# Reworking a minibinder for a DinB family protein

The target is a DinB family protein from Chitinophagaceae, and the starting design is a 69-residue minibinder. Every structure and binding effect described here is computed, not measured.

Target sequence: MNKQQIISRLQKNHHDFADYIRSLREEDFLFTTDNKWTAGQQAEHILRAIKPVKLAFTLPKFFLKLFFGKANRPSRTYEQLLDRYKEKLAAGGRASGRFIPQPVAFNAKEKICNEILLVNDALCKKVNSCAEEELESYILPHPLLGKLTLREMLYFNILHVEHHRNSVAMLLHRTALA

Starting design: DEEAQLRAALSSSPSPDEALEFALMWGDIFEDYPSNDDDDDDDFDDDDLDRFMRRFALFMKLVMEERQQ

A model of the two together, with the target as the first chain:
Amino acid sequence: MNKQQIISRLQKNHHDFADYIRSLREEDFLFTTDNKWTAGQQAEHILRAIKPVKLAFTLPKFFLKLFFGKANRPSRTYEQLLDRYKEKLAAGGRASGRFIPQPVAFNAKEKICNEILLVNDALCKKVNSCAEEELESYILPHPLLGKLTLREMLYFNILHVEHHRNSVAMLLHRTALA
Amino acid sequence: DEEAQLRAALSSSPSPDEALEFALMWGDIFEDYPSNDDDDDDDFDDDDLDRFMRRFALFMKLVMEERQQ
Repeated sequence: MNKQQIISRLQKNHHDFADYIRSLREEDFLFTTDNKWTAGQQAEHILRAIKPVKLAFTLPKFFLKLFFGKANRPSRTYEQLLDRYKEKLAAGGRASGRFIPQPVAFNAKEKICNEILLVNDALCKKVNSCAEEELESYILPHPLLGKLTLREMLYFNILHVEHHRNSVAMLLHRTALA
Repeated sequence: DEEAQLRAALSSSPSPDEALEFALMWGDIFEDYPSNDDDDDDDFDDDDLDRFMRRFALFMKLVMEERQQ
């Protein structure tokens, strides 16, 4: 995907997620079974996942080189990264540290959804300012996927929010799908 | 030399507050980073993580010094 396709997919998937979470009544927003995250916790998890990426794109790329180095390989395709994410999840990969969401009250629903969209919009503006070459040249570390190019990290934001939207839908429909 | 590079980076930063937020957030991410369990070409090795944590610790020190002035 080029830069403009990435921006379009980021906007679509985060708006779809925020709209879905906003649509939930209090009972569904707070519902859980089998110690799974609530819909509110999954929204908080998404917010915690996108904030560091947006912040990294805010800074001059010199900072990214200084702390993380430069890319040593081309970006995977979106589909290749998605397959790798699924492999890591199947191997027992799970959120850790700051990515584990706190409990979320129903009265925080609108605030969390607004913050997700605000952070994602700011990220999309910074991506639009990036040259295509910069998306291939720098990396960000991902705790599950390792060294990702900036392009691959943006692919992750696209697929990750969709994954969690589907997880909320499965939780609320009480299906056995993983 | 490394301190001089980090001071130059702070001088060129758009905002000291953004620099602090970056260091806190990404420092937190790396404190619990599970490296070396999987010898994958895509993972940070122990040398990468040591360099990263050292640079973030020094960067935090410099940011805090600037904010106290």

The binder sits against the target with three helices and an acidic loop. From helix 2, Phe22, Trp26 and Phe30 cover a hydrophobic target surface that includes Pro52, Leu55, Phe67, Phe68 and Pro141. Helices 1 and 3 also meet target Phe67, while the loop's Asp40 and Asp42 pair with positively charged target residues.

Each variant is built from and compared with the parent, the best design so far.

## D40V + D42E

In the D40V + D42E variant, predicted binding is about as strong as in the parent, which stays. Binder Val40 gives up the salt bridges to target Arg84 and Lys88. Binder Glu42 loses target Arg73 but keeps Arg76, Arg84 and a backbone hydrogen bond to Lys147. The loop may have charge pairs to spare.

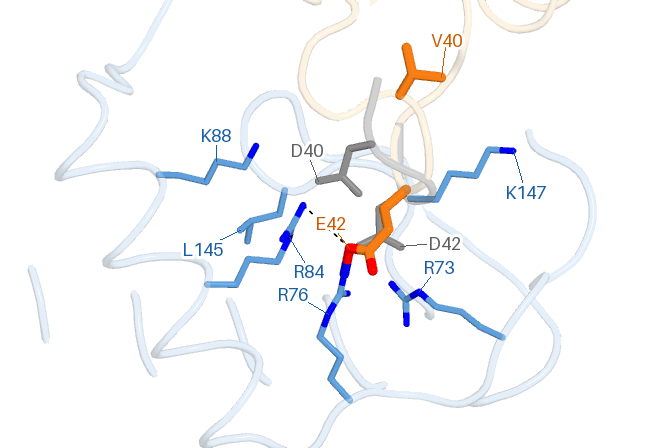
D40V and D42E, with old side chains in gray, new ones in orange, and target residues including Arg73, Arg76, Arg84 and Lys88 in blue. The close-ups each come from a single predicted structure, whose polar contacts are dashed; the text follows the consensus of the predictions, so the two can differ.

## D40Q + D42E

With D40Q + D42E, modelled binding appears essentially unaffected, and the parent is kept. Binder position 40 again loses its salt bridges, while Glu42 retains those of the aspartate. Neither a polar nor a nonpolar replacement suggests that Asp40 is essential.

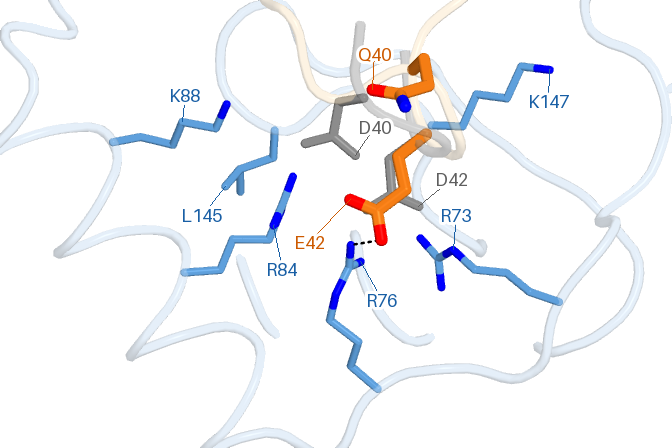
D40Q and D42E with target Arg73, Arg76, Arg84, Lys88 and Lys147.

## P14F + W26Y

P14F + W26Y is predicted to leave complex formation about the same, so neither substitution is adopted. Binder Pro14 only grazes target Pro60, whereas Phe14 lies against Leu59 and Phe63. Binder Tyr26 preserves tryptophan's hydrogen bond to the target Pro52 backbone, but its smaller ring misses Ala56 and Leu140. Gain and loss may cancel.

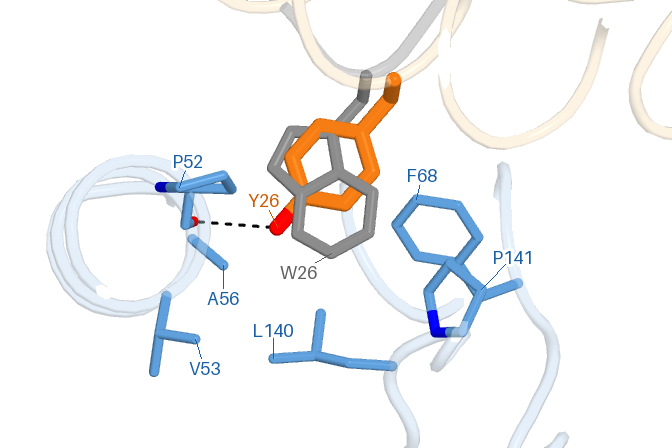
W26Y with target Pro52, Ala56, Phe68, Leu140 and Pro141.

## M25L + F44W

Under M25L + F44W, the interaction is expected to be little changed, and the parent stands. Binder Leu25 keeps target Pro52 and Arg98 but loses Lys51, while binder Trp44 trades target Ile139 for Phe68. Both positions remain hydrophobic, which may explain the tolerance.

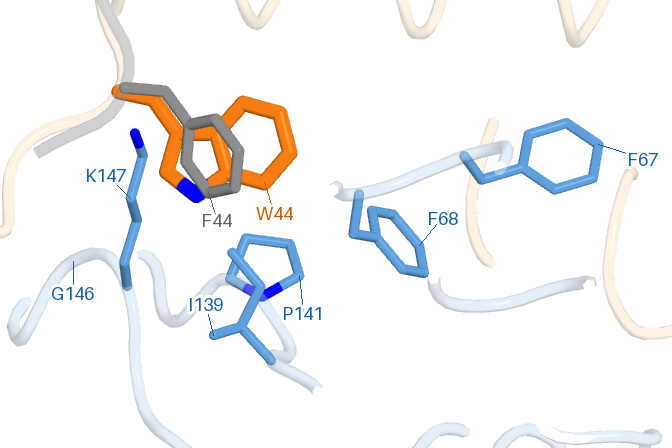
F44W with target Phe68, Ile139, Pro141 and Lys147.

## F30Y + Y33M

The prediction classes F30Y + Y33M as roughly affinity-neutral, and the pair is set aside. Binder Phe30 touches target Phe68 and Pro141, but Tyr30 finds no lasting partner. Binder Met33 covers target Pro141, His142 and Pro143 as tyrosine does. The contacts do not explain why the loss at position 30 carries no evident cost.

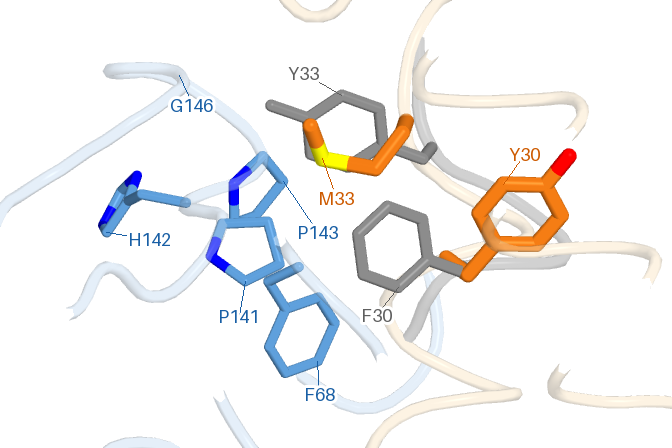
F30Y and Y33M with target Phe68, Pro141, His142 and Pro143.

## A8R + E18M

For this binder, A8R + E18M helps predicted binding, and the variant becomes the parent. Binder Glu18 only skims target Leu55 and Thr58, whereas Met18 settles against both and reaches Leu59. A flexible nonpolar chain plausibly suits these leucines better than a carboxylate, which is costly to strip of water. Binder Arg8 adds a faint touch on target Phe62, so the credit cannot be assigned to either substitution alone.

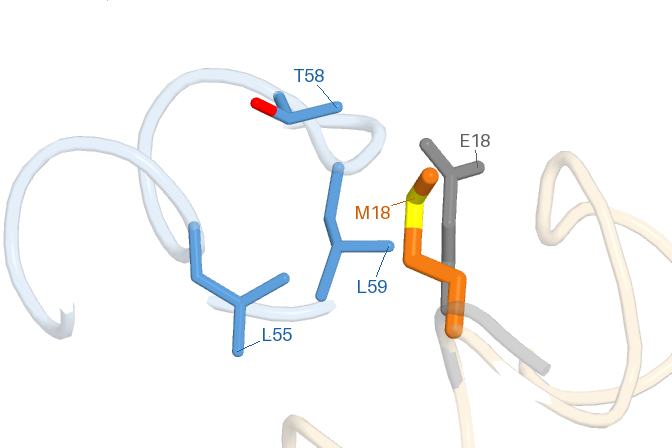
E18M with target Leu55, Thr58 and Leu59.

## E21D + F22I

In the E21D + F22I variant, predicted binding is far weaker than in the parent, which is retained. In that parent, binder Glu21 rests on target Leu55, and binder Phe22 spans target Leu55, Leu59, Phe63, Phe67 and Phe68. The variant cannot be placed reliably, so its contacts are unknown. A smaller, branched isoleucine may fail to fill the ring's space, and aspartate is a poorer helix former than glutamate.

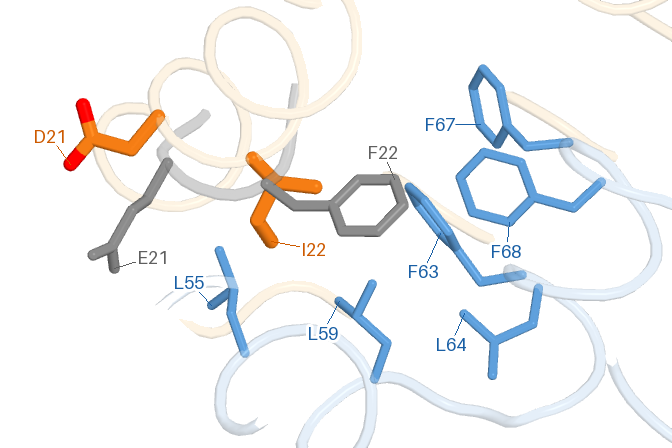
E21D and F22I with target Leu55, Leu59, Phe63, Phe67 and Phe68.

## F22Y + F44L

With F22Y + F44L, modelled binding appears diminished, and the pair is dropped. Binder Tyr22 gains target Ala56 but loses Phe63 and Phe68, and binder Trp26 loses its hydrogen bond to target Pro52. Binder Leu44 no longer reaches target Ile139. A hydroxyl may fit poorly in the oily patch, though the smaller side chain at 44 could also matter.

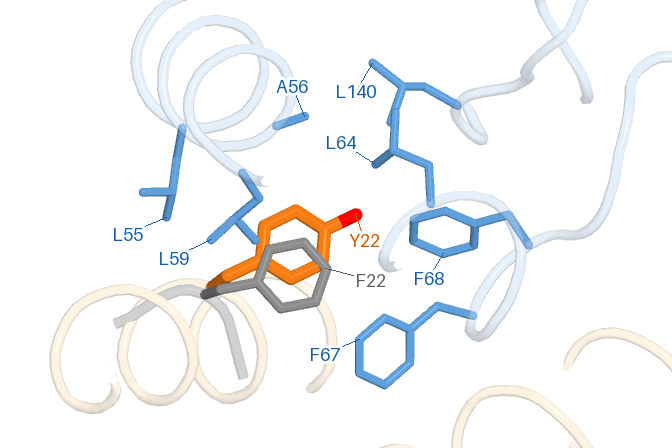
F22Y with target Leu55, Ala56, Leu59, Phe67 and Phe68.

## S13Q + E21L

S13Q + E21L is predicted to strongly disfavor complex formation and is discarded. In the parent, binder Ser13 brushes target Leu59 and Phe63, and binder Glu21 meets target Leu55. The variant has no trustworthy bound arrangement, and these modest contacts do not explain so large a loss. Both variants replacing Glu21 fare badly, hinting that it matters, although neither isolates it.

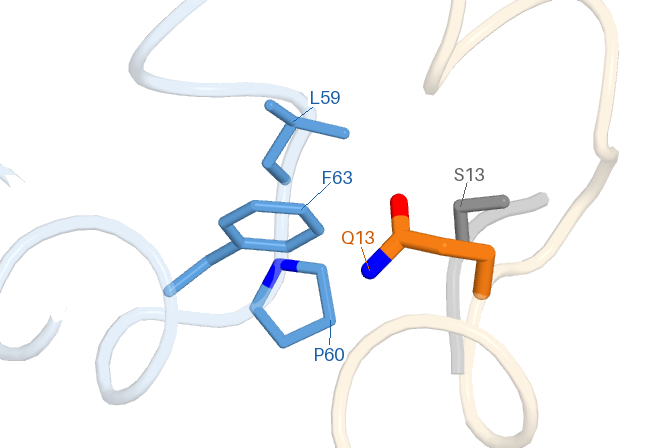
S13Q with target Leu59, Pro60 and Phe63.

## Q5K + F30Y

Under Q5K + F30Y, the interaction is expected to be disfavored, so the parent stays. Binder Lys5 has less contact with target Leu66 than glutamine does, and binder Tyr30 keeps target Phe68 but loses Pro141. Binder Tyr33 also loses a hydrogen bond to the target His142 backbone. Since F30Y is tolerated alongside Y33M, the cost may come from Lys5 or depend on Tyr30's neighbors.

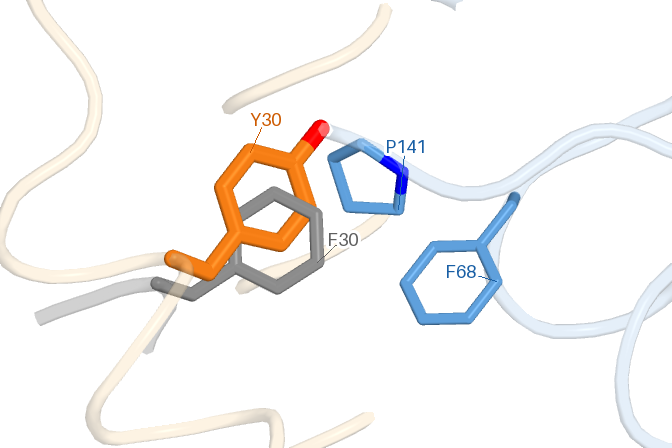
F30Y with target Phe68 and Pro141.

## Q5P + D42E

Q5P + D42E is computed to be about affinity-neutral and is not carried forward. Binder Pro5 also loosens the contact with target Leu66, suggesting that this contact counts for little. Binder Glu42 preserves the salt bridges to target Arg73, Arg76 and Arg84 and the backbone bond to Lys147. Either acid seems to serve here.

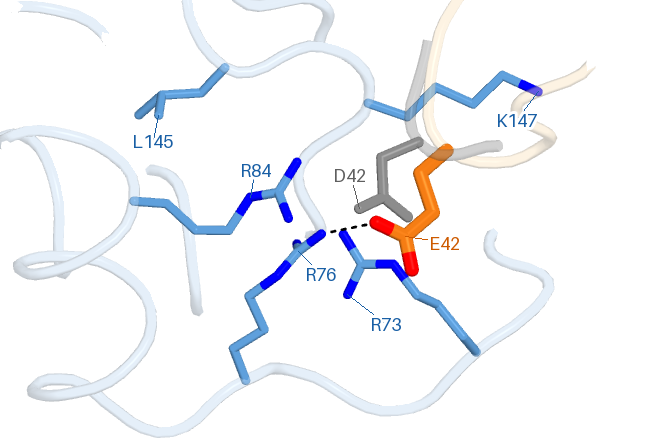
D42E with target Arg73, Arg76, Arg84 and Lys147.

## Y33V + F44Q

For this binder, Y33V + F44Q hinders predicted binding and is rejected. Binder Val33 keeps target Pro141 but loses His142 and Pro143. Binder Gln44 leaves target Ile139 and Pro141 and scarcely meets Lys147, whose backbone bond with binder Asp42 disappears. A hydrophobic residue at 44 may help seat the acidic loop, but Val33 could share the blame.

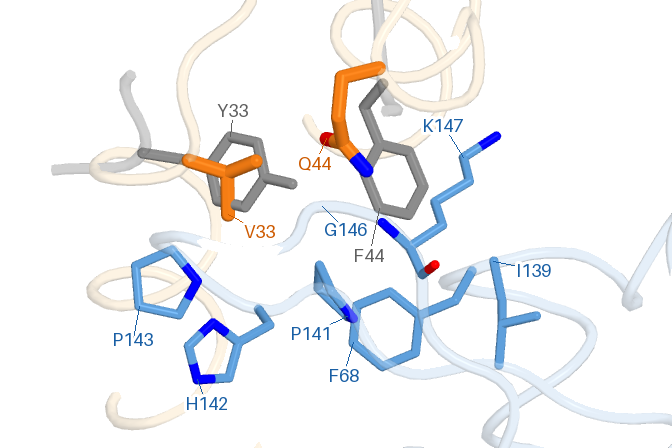
Y33V and F44Q with target Ile139, Pro141, His142, Pro143 and Lys147.

## Y33T + P34V

In the Y33T + P34V variant, predicted binding is stronger, making it the new parent. Binder Thr33 touches target Pro141, His142 and now Gly146, without tyrosine's hydrogen bond. Neither new residue contacts target Pro143, as both old ones do. Elsewhere, binder Asp28 gains a salt bridge to target Arg98. The local contacts do not explain the gain; removing a proline or a bulky ring may let helix 2 settle better.

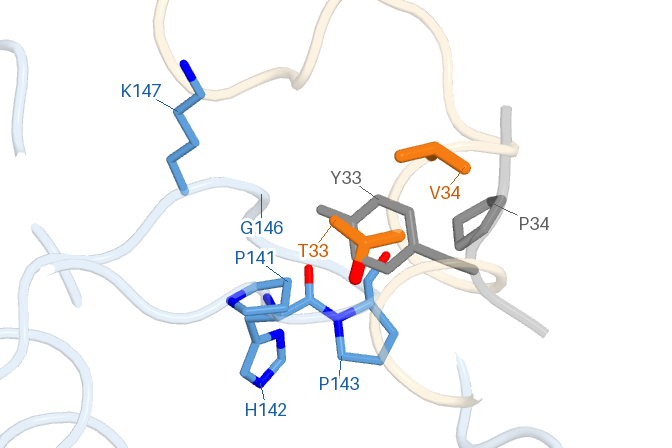
Y33T and P34V with target Pro141, His142, Pro143 and Gly146.

## D32E + D48E

With D32E + D48E, modelled binding appears enhanced, and both substitutions join the parent. Binder Glu32 keeps the hydrogen bond to target Ser96 and the contact with Pro143, and now also nestles against Ser96. Binder Glu48 maintains the salt bridge to target Lys147. Glutamate offers the same charge with more reach and a greater liking for helices, which may help at either position.

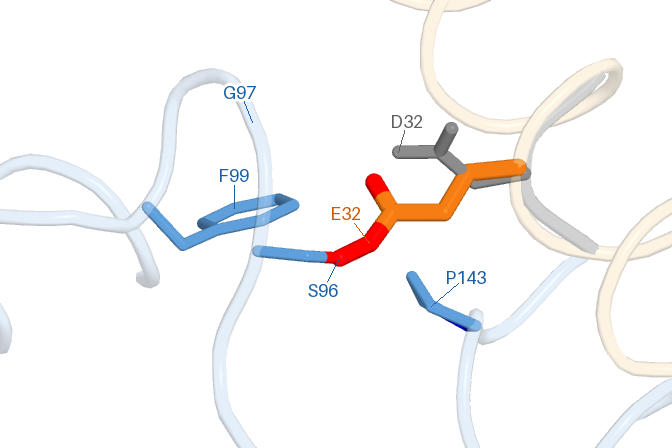
D32E with target Ser96, Gly97, Phe99 and Pro143.

## L24D + M25Q

L24D + M25Q is predicted to disfavor complex formation, so the parent remains. Binder Asp24 turns a glancing contact with target Arg98 into a salt bridge, and binder Gln25 keeps methionine's partners. However, binder Phe22 and Ile29 lose target Ala56 and Arg98, respectively. The new charge pair may not repay the disturbed packing.

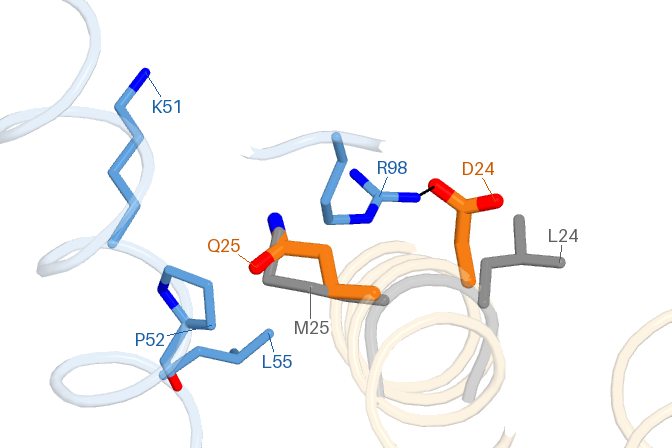
L24D and M25Q with target Lys51, Pro52, Leu55 and Arg98.

## M25Q + D37V

Under M25Q + D37V, the interaction is expected to be largely unaffected, and the parent is unchanged. Binder Gln25 again holds target Pro52 and Arg98. Binder Val37 gains a contact with target Gly146, while binder Asp38 and Asp40 lose their salt bridges to target Lys88. This points toward Asp24 as the liability in L24D + M25Q, unless Val37 masks a cost of Gln25.

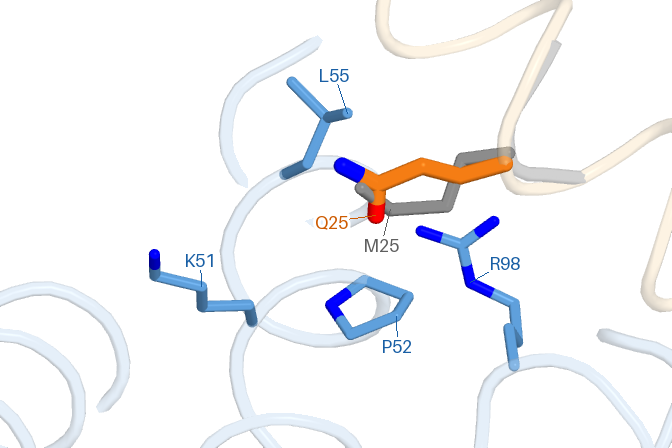
M25Q with target Lys51, Pro52, Leu55 and Arg98.

## L24D + R55L

The prediction classes L24D + R55L as strongly affinity-reducing, and it is not kept. Binder Leu55 still touches target Phe67 but cannot make arginine's hydrogen bond to the Leu66 backbone, which binder Arg51 takes up. Binder Asp24 again pairs with target Arg98, while binder Phe22 loses target Leu55, Ala56 and Leu64. Both Asp24 variants erode Phe22's contacts, suggesting a disturbed helix 2, and losing binder Arg55 may add to the cost.

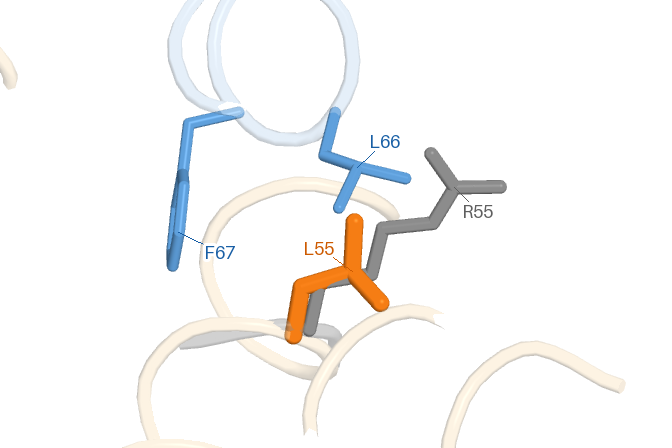
R55L with target Leu66 and Phe67.

## The resulting design

The best design combines A8R + E18M + D32E + Y33T + P34V + D48E. It is predicted to bind far better than the starting design, with a confidently modelled interface.

Final sequence: DEEAQLRRALSSSPSPDMALEFALMWGDIFEETVSNDDDDDDDFDDDELDRFMRRFALFMKLVMEERQQ

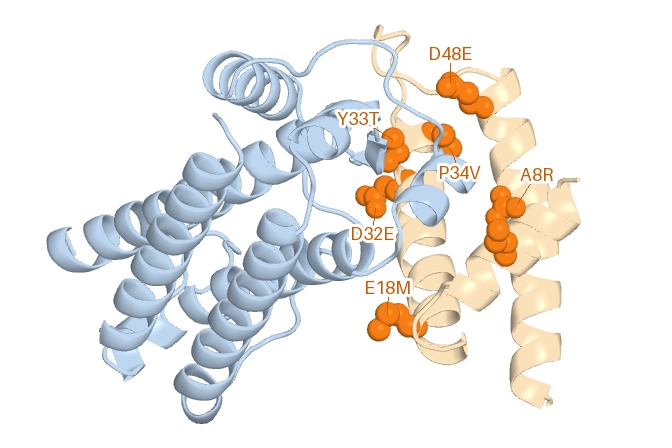
The whole final complex, with the target in pale blue, the binder in pale orange and side chains that differ from the start as orange spheres.

## What this target wants

The predictions favor a hydrophobic face on binder helix 2. Phe22 lies among the target's leucines and phenylalanines, supported by Ile29 and Phe30, while position 26 suits an aromatic residue that can hydrogen-bond to the target Pro52 backbone. The improving pairs place methionine at binder position 18, beside target Leu55 and Leu59, along with arginine at 8, threonine and valine at 33 and 34, and glutamates at 32 and 48.

In the binder loop, the predictions favor an acid at 42, facing target Arg73, Arg76 and Arg84, and an aromatic ring at 44, over target Pro141. Binder positions 25 and 40 appear more forgiving.

The predictions argue for keeping binder Glu21, Phe22 and Arg55, and for avoiding glutamine at 13, aspartate at 24, and leucine or glutamine at 44. Each warning rests on paired substitutions. Overall, preserving the hydrophobic fit appears to matter more on this target than adding a salt bridge.